The target is a MarR family transcriptional regulator from Pseudomonadota.

Target sequence: MSQDAHDQVLITLRRIIQAIDIHSRSLKKKSGLTTPQLLIMQAISKLGVVPIRALATQVNLSQATVTTIIDRLEAHGLVSRERSQEDKRKVHALLTDKGRQLLEQAPEPMQAHFVSRFKELQEWEKGMLVASLQRLADLMDAPDADDTFLTDEPERPQF

Starting minibinder: SPFSEYNFFFRFYILYLFLVFGGSVDAQIRYLSQFVNSEDEDDRDWADVLLDRLRRYRRRRRRR

Here is the predicted structure of the unmutated complex.
Amino acid sequence: MSQDAHDQVLITLRRIIQAIDIHSRSLKKKSGLTTPQLLIMQAISKLGVVPIRALATQVNLSQATVTTIIDRLEAHGLVSRERSQEDKRKVHALLTDKGRQLLEQAPEPMQAHFVSRFKELQEWEKGMLVASLQRLADLMDAPDADDTFLTDEPERPQF
Amino acid sequence: SPFSEYNFFFRFYILYLFLVFGGSVDAQIRYLSQFVNSEDEDDRDWADVLLDRLRRYRRRRRRR
Repeated sequence: MSQDAHDQVLITLRRIIQAIDIHSRSLKKKSGLTTPQLLIMQAISKLGVVPIRALATQVNLSQATVTTIIDRLEAHGLVSRERSQEDKRKVHALLTDKGRQLLEQAPEPMQAHFVSRFKELQEWEKGMLVASLQRLADLMDAPDADDTFLTDEPERPQF
Repeated sequence: SPFSEYNFFFRFYILYLFLVFGGSVDAQIRYLSQFVNSEDEDDRDWADVLLDRLRRYRRRRRRR
């Protein structure tokens, strides 16, 4: 038994990222959508006609980033925007007919496939995987998820 | 919630970038920034999403 456990962890991380990238490019070939585009369209479909702010919260991205991807979807004729009658500064996003049809035909993103299989694991397996990834992120000083976007105030710094 | 599951996958991308760039957030941002105007839509959209996460992380670290 001659392996560096840290090398095996890093190699496994690389394999996971490569699998995600390969699946994302396959989705693009089959549907014409990037994975971020598909996920944003799914969020619009789920929420209905919503302000961009609500959509950004749903997908945990800044409004600026969501707007950038919506610009691209609008250029493809898949999403449209309309101003709120109540507050003209608020922009609502909605799927076009073309966007709804494309979304119905699109294959599932790898994220959805992984999640359905993850939910079938035993609780000890879920716990082991989550704890291992959290510990690894801590060892690498990687950022955790930021689950709030309601204010421009940054969270407290790490002590 | 798809919200929580989405964050889980981005964690893998961020960990990989930290591996490649030795933990330098600024180096990761410089690397990804070259793709925001790429003609490859996959590169563009992933770069925008990953940059969103890294820039928020950098803002948190700058506050003391």

All structures and binding effects here are computed, not measured, and the predictions may be mistaken.

Candidate 1, Y6L+F18A+L19A, is predicted to stabilize the complex and becomes the reference. All three side chains shrink on the binder's first helix. Leu6 keeps target Leu39 and trades Gln111 for the nonpolar Leu61. Ala18 retains only target Ala142, and Ala19 only Met140. The pose shifts, so less bulk may let the helix settle differently, though no single edit can be credited.

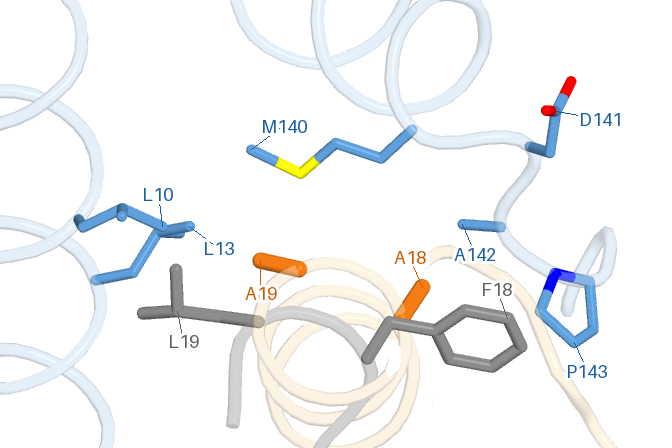
F18A+L19A near target Leu10, Met140 and Ala142, with old side chains gray, new ones orange and target residues blue. In every panel, a dashed line is a polar contact in that particular model; the text follows the consensus of the predictions, so the two can differ.

Candidate 2 is V25P+R44F, and predicted binding is reduced. Phe44, on the binder's third helix, still lies against target Arg72 and removes a clash of positive charges, which looks favorable. Pro25 loses a faint contact with target Pro143. The contacts explain little, but proline may distort the second helix.

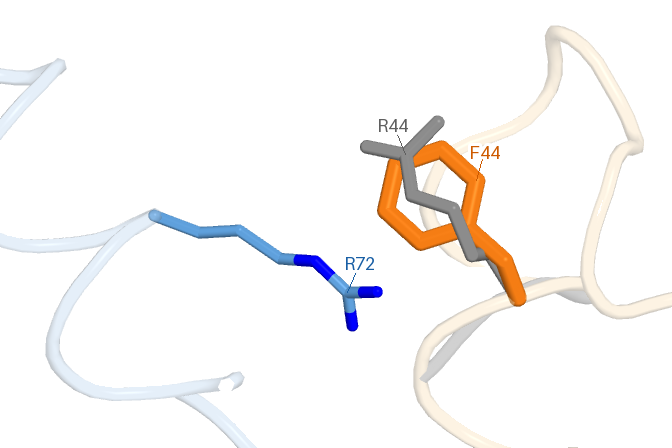
R44F beside target Arg72.

With D42L+D48I, candidate 3 leaves predicted binding essentially unchanged, and the reference stays. The third helix gives up salt bridges to target Arg25 and Arg72. Leu42 instead rests against target Ser24, Arg25 and Thr34, while Ile48 only grazes the surface. New packing may offset the lost charge pairing.

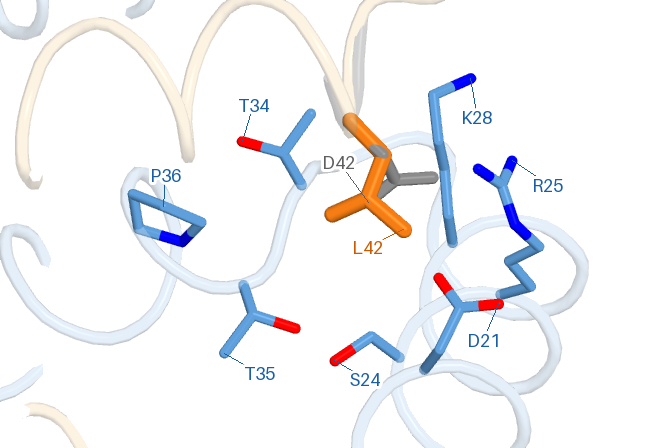
D42L with target Ser24, Arg25 and Thr34.

Candidate 4, F8W+G23W, is expected to hurt. Trp8 gains target Ile20 and a hydrogen bond to Gln111 but leaves Phe114, the aromatic partner of binder Phe8. In the binder's loop, Gly23 skims target Met140 and Asp141, whereas Trp23 finds no lasting partner. The pose shifts, perhaps to accommodate the larger rings.

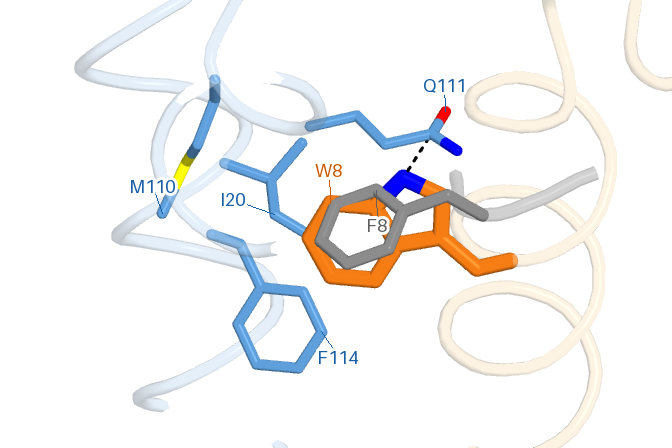
F8W among target Ile20, Gln111 and Phe114.

R11P+A18V gives candidate 5 a predicted loss. Replacing binder Arg11 removes its salt bridge to target Asp146 and puts a proline inside the first helix, where it could disrupt backbone hydrogen bonding. Val18 contacts target Met140 in place of Ala142. The proline is a plausible cause, but is not tested alone.

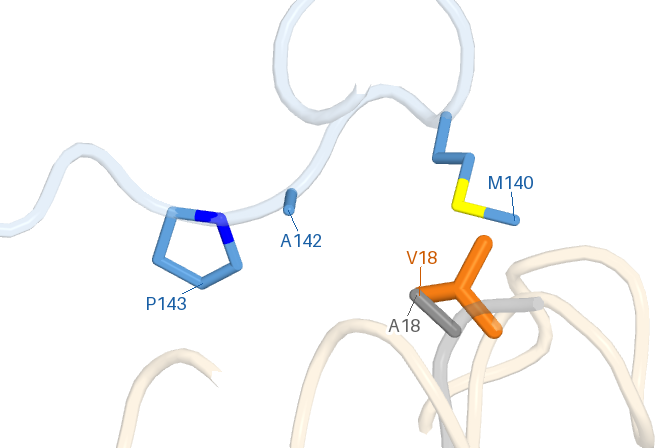
A18V near target Met140, Ala142 and Pro143.

Candidate 6, V25L+V49A+D52E, is predicted to destabilize the complex severely. The binder cannot be placed reliably, so its new contacts are unknown. In the reference, Val25 brushes target Pro143, Val49 sits against target Pro36 and Leu61, and Asp52 hydrogen-bonds to target Ser62 and Thr65. Shrinking a nonpolar side chain while lengthening a nearby polar one may unseat the third helix.

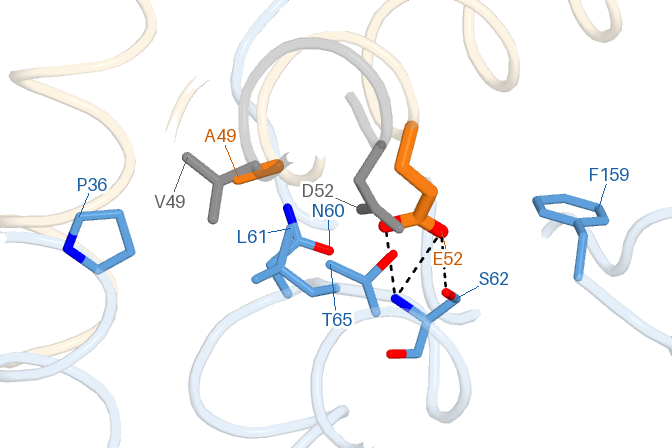
V49A+D52E with target Pro36, Leu61, Ser62 and Thr65.

For candidate 7, N7D+F9L+D45S, predicted binding is reduced. Asp7 makes fuller contact with target Phe149, but Leu9 keeps only target Ile20 from the broad patch under the old ring. Ser45 preserves the hydrogen bond to target Thr34 while losing the one to Gln37 and the salt bridge to Arg72. A short, neutral side chain probably cannot do all that aspartate does here.

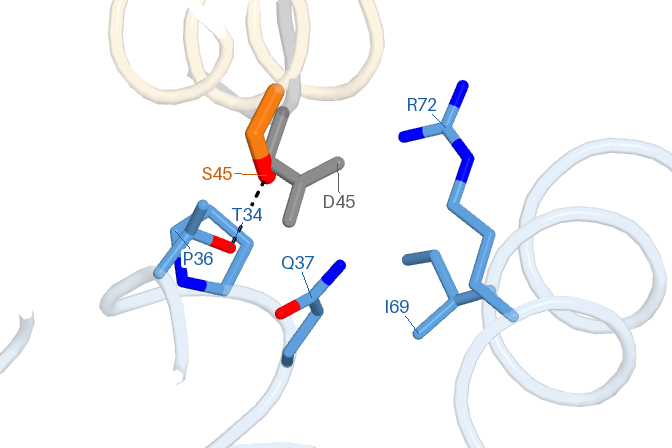
D45S facing target Thr34, Gln37 and Arg72.

Candidate 8 carries I14N+D45T and shows a large predicted loss. Asn14 still meets target Pro143, but offers a polar amide to a nonpolar ring. Thr45 replaces the salt bridge to target Arg72 with a hydrogen bond and no longer hydrogen-bonds to Thr34 or Gln37. Binder Asp40 also loses its pairing with target Arg25. Together with candidate 7, this suggests that the carboxylate of binder Asp45 matters.

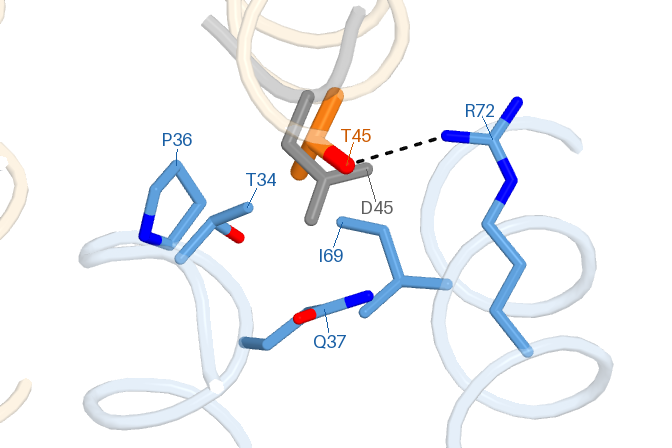
D45T with target Thr34, Pro36, Gln37 and Arg72.

F9A+F12V+R44W, candidate 9, is expected to hurt badly. Binder Phe9 reaches target Ile20, Thr35, Leu39, Met110 and Gln111, while Ala9 hardly reaches even Gln111. Val12 keeps target Ile16 and Ile20 and adds Ile17, and Trp44 leaves target Arg72. Stripping so much nonpolar bulk from the first helix may leave the interface poorly filled.

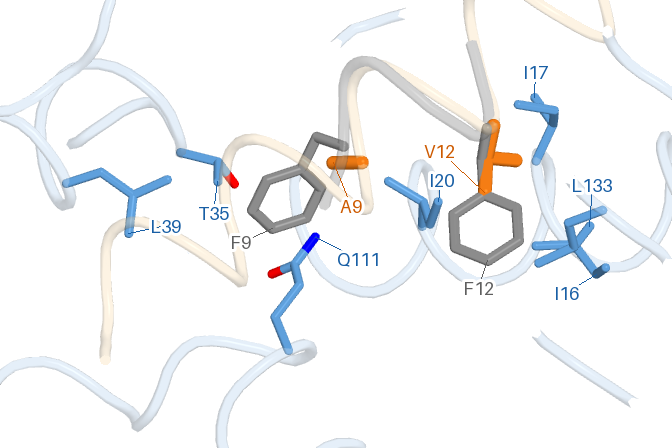
F9A+F12V near target Ile16, Ile20, Leu39 and Gln111.

Candidate 10, S4V+G23L, is predicted to destabilize the complex. Ser4 lightly touches target Gln58, Val59 and Gln111, and Gly23 skims target Met140 and Asp141; neither replacement holds a contact. The pose shifts, and binder Phe9 loses target Thr35 and Leu39. The loop may need glycine's flexibility or small size, which would also fit candidate 4.

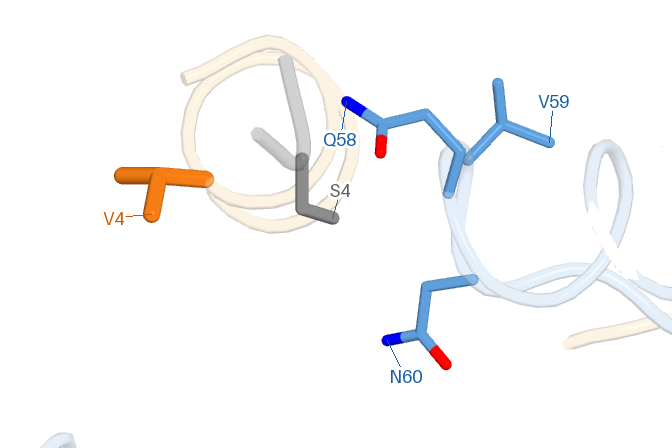
S4V beside target Gln58, Val59 and Asn60.

In candidate 11, F12D+I14W, predicted binding is sharply reduced. Binder Phe12 lies against target Ile16 and Ile20, but Asp12 only brushes Ile17 and Ile20. Trp14 loses target Pro143, and the binder moves. Burying a charge among isoleucines is costly and may account for much of the result, although the tryptophan could contribute.

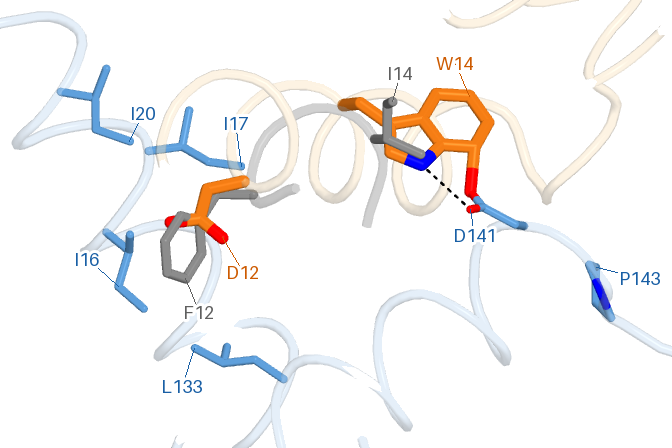
F12D+I14W with target Ile16, Ile17, Ile20 and Pro143.

Candidate 12, L15I+D52E+R56K, brings a large predicted loss. Ile15 keeps target Leu13 and Ala137 but loses Met140. Glu52 retains the hydrogen bonds to target Ser62 and Thr65, though not the packing against Thr65. Lys56 loses arginine's hydrogen bonds to target Asn60. These edits are conservative, so exact shape and reach seem to matter for at least one of them.

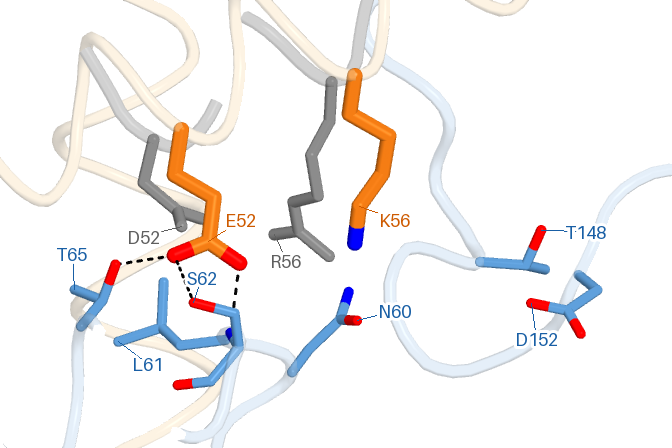
D52E+R56K along target Asn60, Leu61, Ser62 and Thr65.

F8Y+L54D in candidate 13 is expected to hurt considerably. Tyr8 keeps target Gln111 and Phe114, and Asp54 gives up only a marginal contact with target Pro143, so these contacts do not explain the size of the loss. Aspartate may disturb the binder's own core, or the added hydroxyl may fit poorly. Elsewhere, binder Glu5 and Phe9 lose target Leu39.

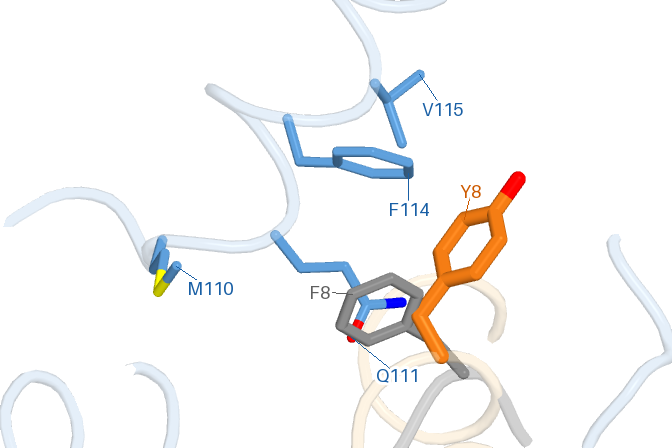
F8Y beside target Gln111 and Phe114.

With F9L+D42V, candidate 14 improves predicted binding and becomes the reference. Leu9 covers less of the target than phenylalanine but holds the nonpolar Ile20 and Met110. Val42 gives up the salt bridge to target Arg25 and lies against Arg25 and Lys28, plausibly along their aliphatic stems. Binder Pro2 and Phe3 also gain target Ala43. F9L appears in candidate 7 too, so that loss more likely involves its companion edits.

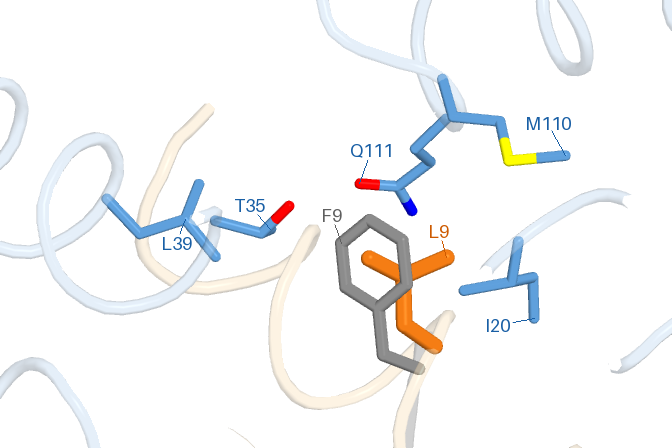
F9L among target Ile20, Leu39 and Met110.

Candidate 15, F3L+Q28M, yields a predicted gain and takes over as the reference. Near the binder's N terminus, Phe3 contacts target Ala43, Lys46, Leu47 and Gln58, whereas Leu3 settles on Val59. On the second helix, Met28 turns a glancing contact with target Pro143 into steady packing. Methionine probably suits that nonpolar ring better than glutamine, but either edit could be responsible.

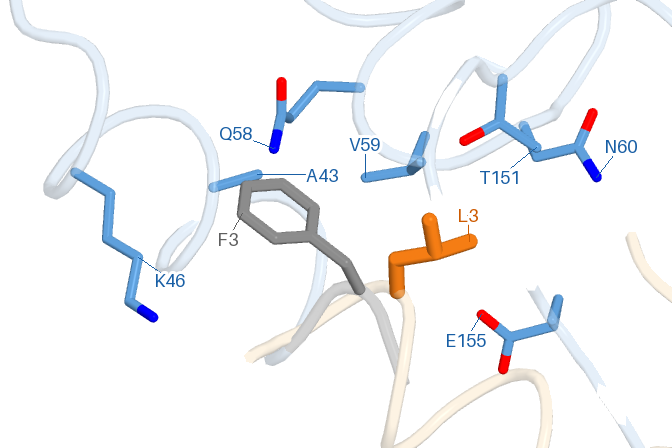
F3L near target Ala43, Lys46, Gln58 and Val59.

Candidate 16, F8K+A18D, is predicted to destabilize the complex strongly. Lys8 abandons target Met110, Gln111 and Phe114 and merely grazes Val115. Asp18 moves from target Ala142 to Met140. Both edits bring charge to largely nonpolar surfaces without forming a salt bridge, a likely reason for the loss.

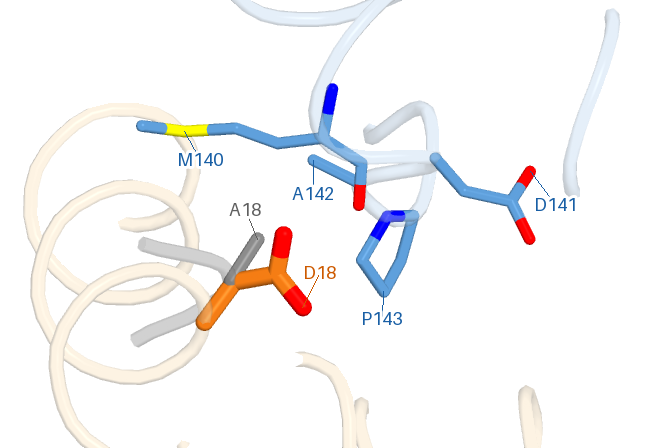
A18D with target Met140, Asp141 and Ala142.

The best design overall is candidate 15, which carries F3L+Y6L+F9L+F18A+L19A+Q28M+D42V. Its predicted binding is greatly improved over the start, and its interface is modelled with confidence.

Final sequence: SPLSELNFLFRFYILYLAAVFGGSVDAMIRYLSQFVNSEDEVDRDWADVLLDRLRRYRRRRRRR

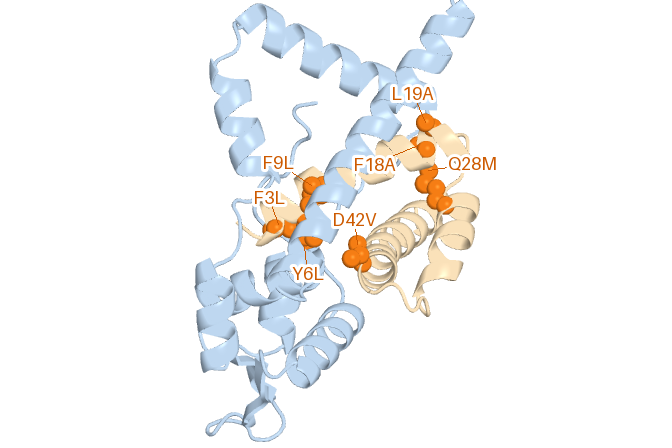
The whole final complex, with the target pale blue, the binder pale orange and side chains that differ from the start as orange spheres.

The predictions favor a binder with a nonpolar first helix and a largely polar third helix, though every edit comes in a group and single-position preferences are inferred. On the first helix they favor Phe8 against target Phe114, leucine or phenylalanine at position 9 against target Ile20, Phe12 against target Ile16 and Ile20, and Leu15 against target Leu13 and Met140. Leucines at binder positions 3 and 6 and alanines at 18 and 19 suffice, while Ile14, Val25 and Met28 give target Pro143 nonpolar partners.

On the third helix, the predictions favor Asp45 for target Thr34, Gln37 and Arg72, Val49 for target Pro36 and Leu61, Asp52 for target Ser62 and Thr65, and Arg56 for target Asn60. Binder position 42 can be aliphatic while neighboring acids pair with target Arg25 and Lys28. The binder changes they disfavor are charge at positions 8, 12, 18 or 54, larger rings at 8, alanine at 9, bulk at Gly23, proline at helical positions 11 or 25, and even close substitutes for Asp52 or Arg56.